Q: The target is a ketosteroid isomerase from Oscillatoriophycideae: MSPTEIEQLLIQYYHQVATLNPENWLQTFAEDALVYDPVGKPPLNVQQDAHKFFEILSKFYDKLDVTPEKIFVAGHAAAVNWKMNVVTKNGRTAEAEGIAIIEFNEAGKIQKLQSYWDEAAMKAKLMG

The starting binder is a nanobody, numbered sequentially rather than by an antibody scheme: EVQLVESGGGLVQAGGSLRLSCVASGIDSWDGWLAWYRQPPGNERDWVATIWDGLTAYADSVKGRFTVSRDNAKNTLYLQMNSLEPEDTATYYCWDMDRNIWGQGTLVTVSS

The predicted pose of the binder on its target:
Amino acid sequence: MSPTEIEQLLIQYYHQVATLNPENWLQTFAEDALVYDPVGKPPLNVQQDAHKFFEILSKFYDKLDVTPEKIFVAGHAAAVNWKMNVVTKNGRTAEAEGIAIIEFNEAGKIQKLQSYWDEAAMKAKLMG
Amino acid sequence: EVQLVESGGGLVQAGGSLRLSCVASGIDSWDGWLAWYRQPPGNERDWVATIWDGLTAYADSVKGRFTVSRDNAKNTLYLQMNSLEPEDTATYYCWDMDRNIWGQGTLVTVSS
């Protein structure tokens, strides 16, 4: 996959996250892909638990926007600086920023996604 | 190894109440995204409630009747179920989403 194709895939990937719907999001991943979000927690096996994961998110958030601010492609991987804006169903808001490292397989699917960010800090902002 | 064990299920009359417990063992401080799911007979697991520290969310079908809470000193997640209806009959599971660990489930049967 060319660097431009990787960049376009990642722009679309973060757009699909904002839909809070697992169907299109799952299509970007390999069958055995792992998501570390944030890094430090055990990984999610996305094919097994994505629907339940997004079910919770969709009931908790009215809005979950993640914007790739900068994308750096090297070989079969990319580093993304992203910003996130959330609104809960109770109207609470928070912002977060992080770095994702994304590794692709030979078929152009995401094999591993590692997000580095301070989830506890965002949770604290949502608590008020 | 972290393990989750549900308890408190049983047979109850419609209009009654039950409190379910989910105890985590093998961990000193149990935090993160925690949820209750239920599986009605012959159906898939349905989301019931989520707690993330002091933040909670509920399925529409249980709002106002069910309350999720936690006791940090006991590493225990609770589900208080009031005004029970026959449609609440299910096996109830707790889920630690961060660790992706499920409990074994506890059966709740609501008779009319």

Where do they meet?

A: Mostly on helical parts of the target. Its Phe53, Ile56, Phe60, Met122, Leu126 and Met127 offer hydrophobic surface, among charged residues such as Lys41, Asp49, Lys52, Glu55, Glu119 and Lys123. The nanobody uses its CDR loops and part of its framework. All structures and outcomes here are computed, and none comes from a laboratory measurement.

Q: Each round tries binder swaps on the parent sequence, the best design so far. What does Leu55 to Val in CDR2 do?

A: The modelled interface deteriorates sharply. Leu55 rests against the target's Phe60, Leu126 and Met127, while the valine variant cannot be placed reliably. Valine is shorter and branches nearer the backbone, so it probably fits that patch poorly.

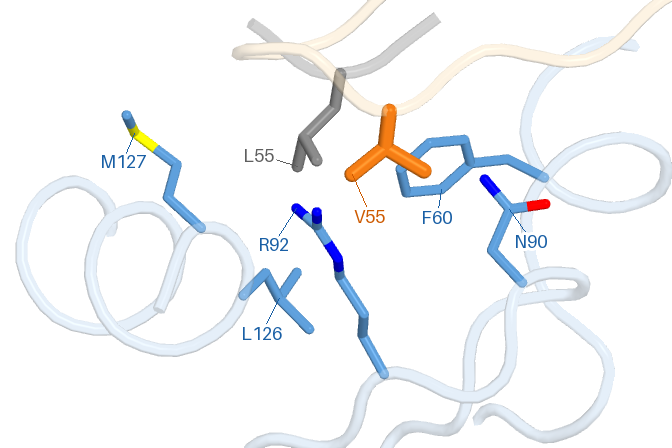
Leu55 to Val near target Phe60, Leu126 and Met127, with the old side chain gray, the new one orange and target residues blue. Dashes in these pictures mark polar contacts in a single prediction; the description keeps to bonds found in a majority of the models.

Q: What about Trp52 to Asn, also in CDR2?

A: It comes out far behind in the prediction. Trp52 lies across the target's Phe60, Glu119, Met122, Lys123 and Leu126. A small amide presumably cannot replace that broad ring, and no dependable binding mode emerges.

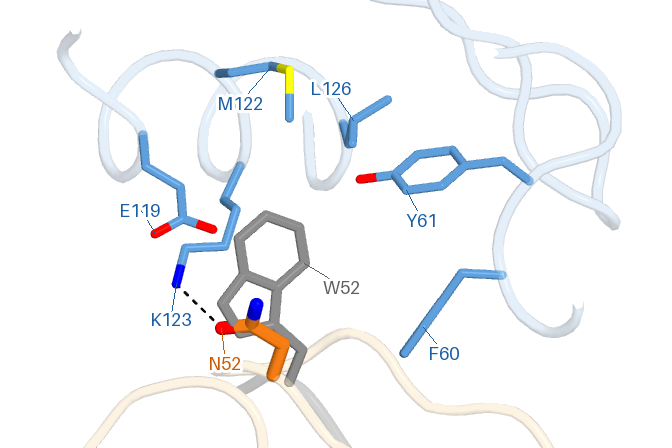
Trp52 to Asn near target Phe60, Met122 and Leu126.

Q: And Trp52 to Arg?

A: This also falls far behind, with its placement uncertain. Arginine could in principle pair with the target's Glu119, but it lacks tryptophan's wide nonpolar face and would bring positive charge near the target's Lys123.

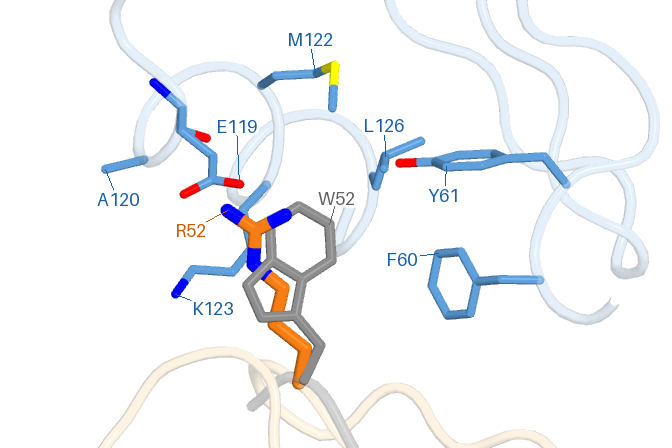
Trp52 to Arg, overlaid on the parent's pose, near target Phe60, Glu119 and Lys123.

Q: Suppose Trp52 to Gln comes with Asp53 to Glu.

A: The modelled interface deteriorates badly, and the docking is unresolved. Asp53 forms a salt bridge with the target's Lys123, and glutamate keeps the charge needed for it. Losing the ring is the likelier cause, though the pair cannot be separated.

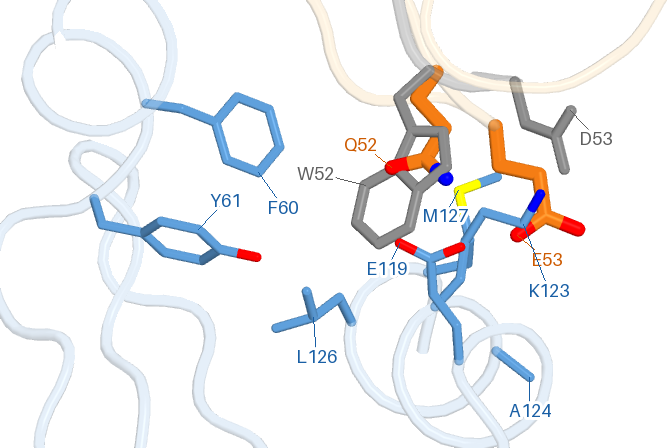
Trp52 to Gln and Asp53 to Glu, overlaid on the parent's pose, near target Phe60 and Lys123.

Q: How do Gly54 to Asp and Ala57 to Ser fare in CDR2?

A: They come out behind in the prediction. Gly54 only grazes the target's Met127, and Ala57 brushes its Lys59 and Phe60. The variant has no trustworthy pose, which such light contacts do little to explain.

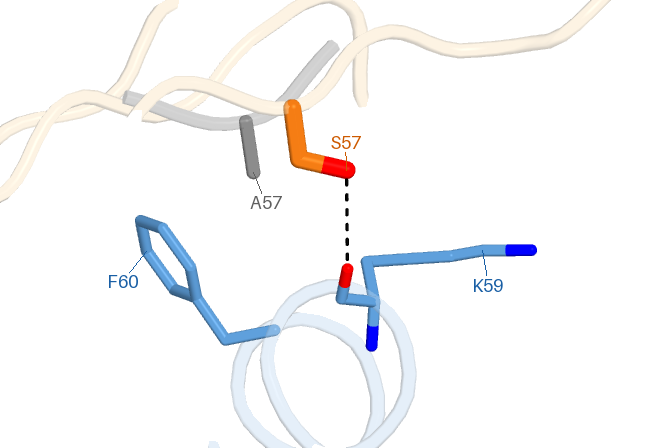
Ala57 to Ser near target Lys59 and Phe60.

Q: What happens with Asp53 to Ser plus Leu55 to Trp?

A: The modelled interface deteriorates greatly, leaving no clear arrangement. Serine cannot keep the salt bridge to the target's Lys123, and tryptophan may crowd the patch that leucine fits. Either could be responsible.

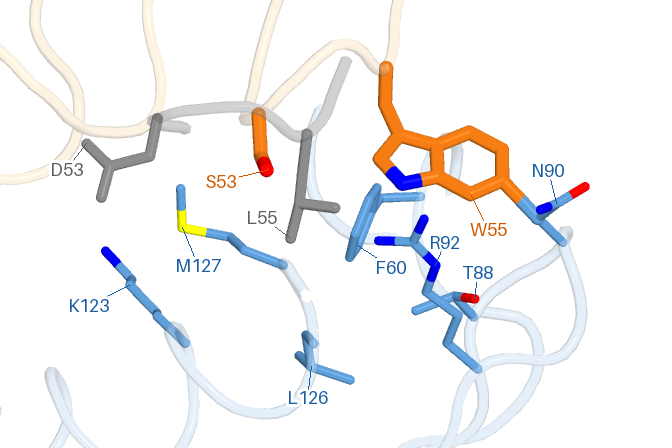
Asp53 to Ser and Leu55 to Trp near target Phe60, Lys123 and Leu126.

Q: And Ala57 to Phe with Asp98 to Gln, in CDR3?

A: The pair lands far behind in the prediction and cannot be positioned with confidence. Asp98 sits near the like-charged target Glu119 but forms a salt bridge with target Lys41, and glutamine gives up the attraction along with the repulsion. Phenylalanine may also be too bulky beside the target's Phe60.

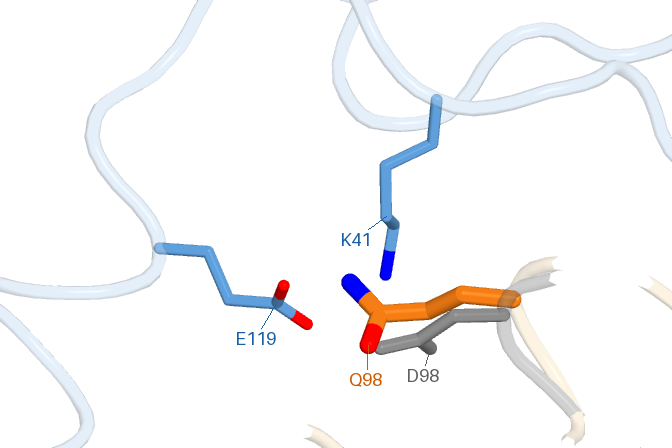
Asp98 to Gln, overlaid on the parent's pose, near target Lys41 and Glu119.

Q: What about Trp30 to Phe in CDR1, together with Gly54 to Glu?

A: The modelled interface improves, and this becomes the parent sequence. Neither residue at position 30 makes lasting contact, while Glu54 leans on the target's Met127, which glycine hardly reached. Binder Asp53 also gains Met127, and Trp33 gains target Leu57. Framework Trp47 moves from target Glu55 to Ile56, and Tyr37 loses its hydrogen bond to Glu55. Better coverage of Met127 may help, but neither swap can be credited alone.

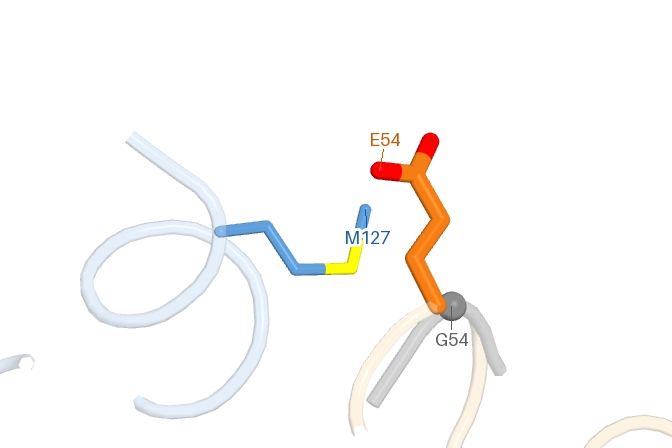
Gly54 to Glu beside target Met127.

Q: On that parent, what does Trp52 to Tyr do?

A: It comes out far behind, without a settled pose. Tyrosine is aromatic, but its ring is smaller and ends in a hydroxyl. The surface from target Phe60 to Leu126 seems to need tryptophan's particular size and shape.

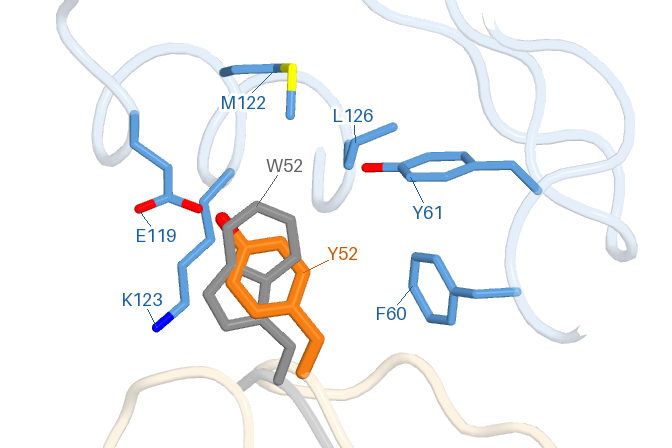
Trp52 to Tyr near target Phe60, Met122 and Leu126.

Q: How about Trp33 to Arg in CDR1?

A: The modelled interface deteriorates. Trp33 contacts the target's Ile56, Leu57 and Phe60 and hydrogen-bonds to its Glu119. Arginine keeps Phe60 and makes a salt bridge with Glu119, but sits near the target's positive Lys41 and Lys123. Binder Trp52 also loses target Glu119 and Met122. Repulsion and disturbed packing plausibly outweigh the new bridge.

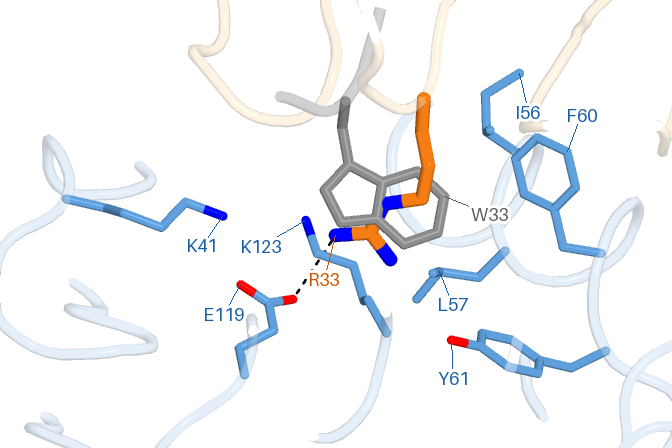
Trp33 to Arg among target Lys41, Phe60, Glu119 and Lys123.

Q: And Trp33 to Met?

A: It comes out about level in the prediction, so the parent sequence stays. The pose shifts, and methionine meets the target's Phe60, Tyr61 and Lys123, giving up Ile56, Leu57 and the Glu119 hydrogen bond. Binder Asp31 reaches target Met127. Apparently a flexible, uncharged side chain can find compensating contacts here.

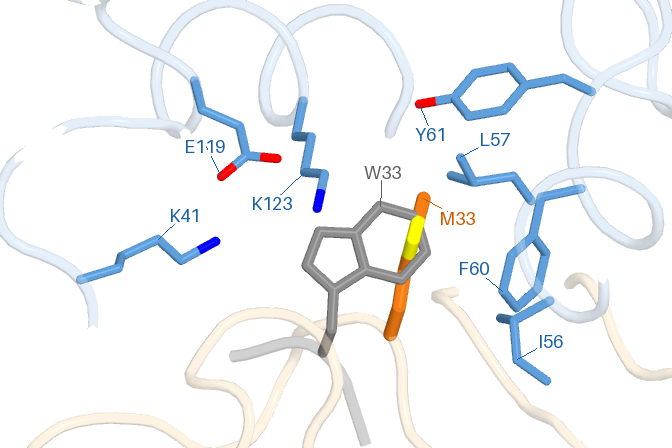
Trp33 to Met near target Phe60, Tyr61 and Lys123.

Q: What comes of Asp53 to Leu with Leu55 to Phe?

A: The modelled interface deteriorates steeply, and the binder's position is left in doubt. Leucine removes the negative charge beside the target's Lys123, while phenylalanine puts a rigid ring where Leu55 meets target Phe60, Leu126 and Met127. Their separate effects are unknown.

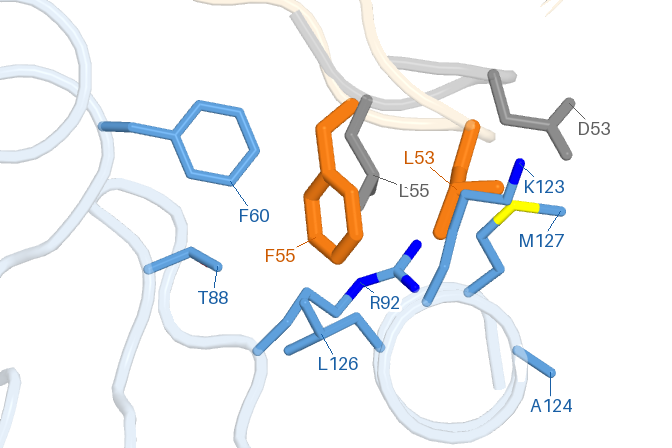
Asp53 to Leu and Leu55 to Phe, overlaid on the parent's pose, near target Lys123, Leu126 and Met127.

Q: And Leu55 to Ile on its own?

A: That falls far behind too, with no reliable docking. Isoleucine matches leucine in size and hydrophobicity but, like valine, branches next to the backbone. This suggests that shape matters against the target's Phe60, Leu126 and Met127.

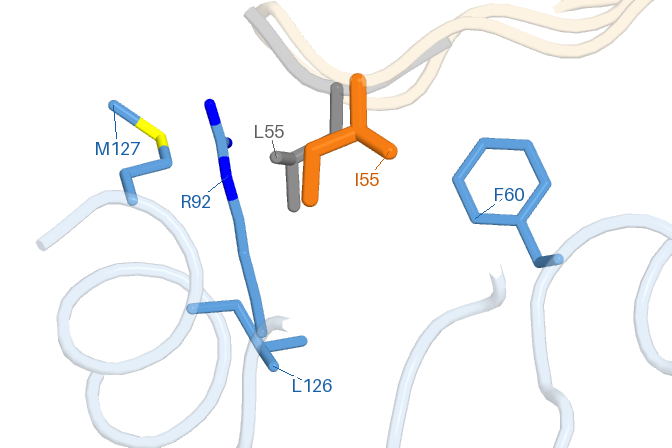
Leu55 to Ile near target Phe60, Leu126 and Met127.

Q: What does Thr50 to Ile do in CDR2?

A: The modelled interface deteriorates a great deal. Both side chains touch the target's Ile56, and the visible loss is elsewhere, between binder Asn100 and target Leu44. That hardly explains so large a drop.

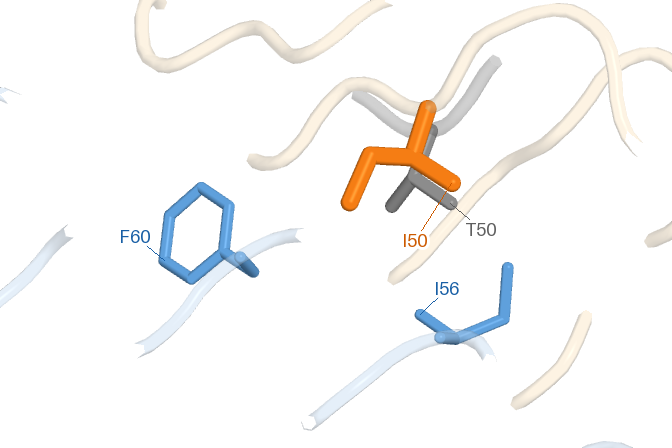
Thr50 to Ile near target Ile56 and Phe60.

Q: How does Asn100 to Gln fare in CDR3?

A: It comes out ahead in the prediction and becomes the parent sequence. Asparagine only rests against the target's Leu44. Glutamine keeps that, adds contact with target Gln48 and hydrogen-bonds to the backbone of target Asn45 and Gln48, while its own backbone also bonds to Gln48. The extra methylene probably brings the amide within reach of this loop. Elsewhere, binder Tyr37 trades its bond to the target's Lys52 backbone for one to Glu55, and Trp33 loses its bond to target Glu119.

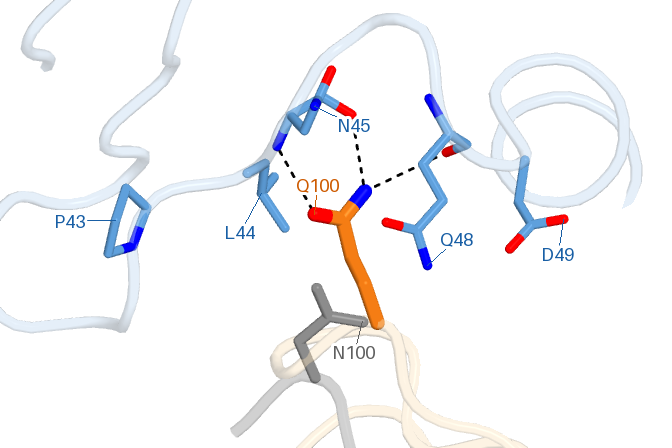
Asn100 to Gln near target Leu44, Asn45 and Gln48.

Q: What about Glu54 to Leu?

A: The modelled interface deteriorates heavily, and no convincing pose remains. Glu54 lies against the target's Met127, which would seem to suit leucine, so that contact does not explain the result.

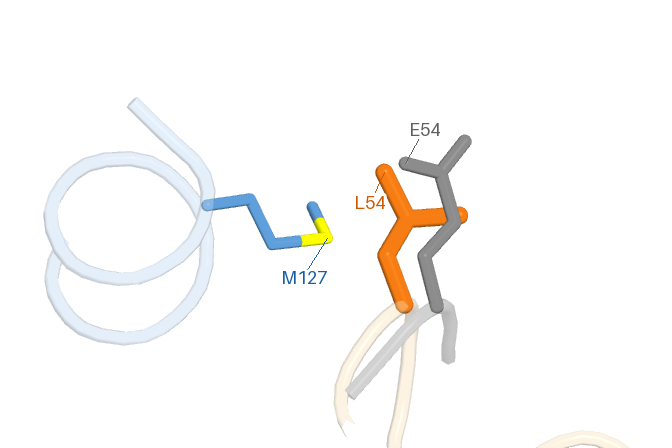
Glu54 to Leu, overlaid on the parent's pose, beside target Met127.

Q: And Trp52 to Arg combined with Gln100 to Asn?

A: The variant comes out far behind, its placement undetermined. It removes the ring covering the target's Phe60 and Met122 and shortens the amide reaching its Asn45 and Gln48. Each residue has already done worse in a single-swap comparison, so both may contribute.

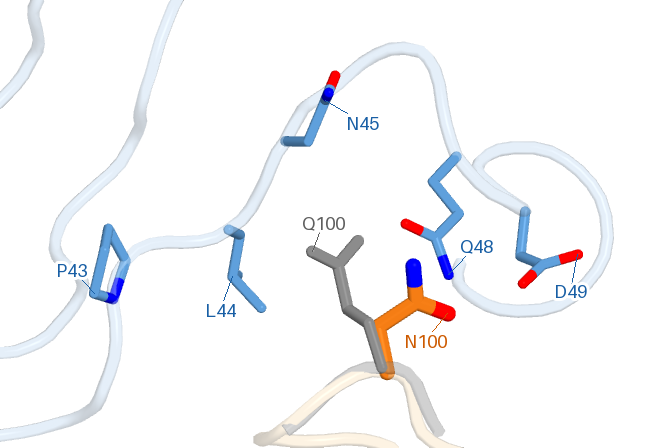
Gln100 to Asn, overlaid on the parent's pose, near target Leu44, Asn45 and Gln48.

Q: What happens with Thr50 to Ala?

A: The modelled interface deteriorates severely. Alanine keeps the target's Ile56 and adds Phe60, and binder Glu54 gains a salt bridge to target Arg92. However, binder Asp53 loses its bridge to Lys123, Tyr37 its bond to Glu55, and Gln100 its bond to Asn45. With isoleucine also far behind, threonine's size or hydroxyl may help position its neighbours.

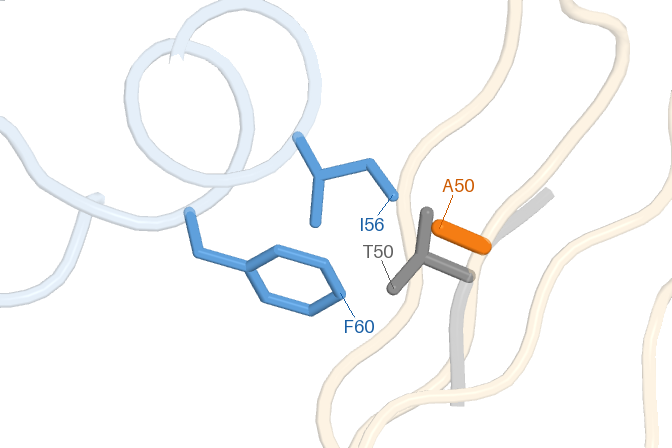
Thr50 to Ala near target Ile56 and Phe60.

Q: Which design is best overall?

A: The one carrying Trp30 to Phe, Gly54 to Glu and Asn100 to Gln. It comes out far ahead of the start in the prediction, with moderate confidence in its interface.

Its sequence is: EVQLVESGGGLVQAGGSLRLSCVASGIDSFDGWLAWYRQPPGNERDWVATIWDELTAYADSVKGRFTVSRDNAKNTLYLQMNSLEPEDTATYYCWDMDRQIWGQGTLVTVSS

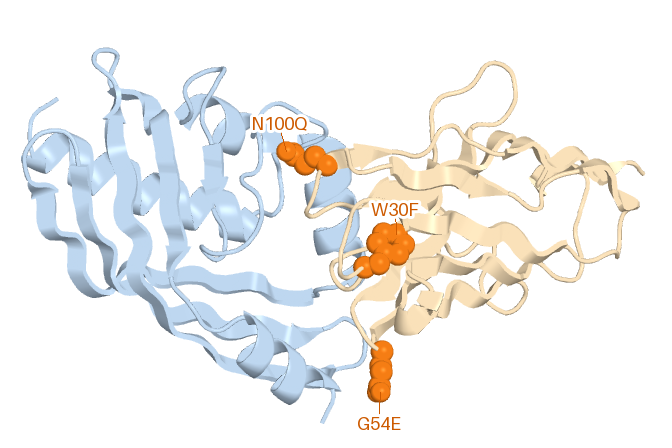
The final complex, with the target pale blue, the binder pale orange and side chains that differ from the start as orange spheres.

Q: So what does this target want from a binder?

A: The predictions favor precisely shaped hydrophobic contacts, with binder Trp52 over target Phe60 and Met122, and Leu55 against Phe60, Leu126 and Met127. Binder Thr50 and Trp33 sit by target Ile56, and position 33 also accepts methionine. Binder Tyr37, Trp47, Trp95 and Met97 contact that helix too, though they are untested.

Around this core, the favored design pairs binder Asp53 and Asp98 with target Lys123 and Lys41, and sets Glu54 against Met127, although support for those three comes largely from paired swaps. At binder position 100, glutamine is favored for reaching the target's loop backbone at Asn45 and Gln48.

The predictions argue against replacing the binder's Trp52 or Leu55 even with close relatives, against isoleucine or alanine at 50, against leucine at 54, and against arginine at 33, near the target's lysines.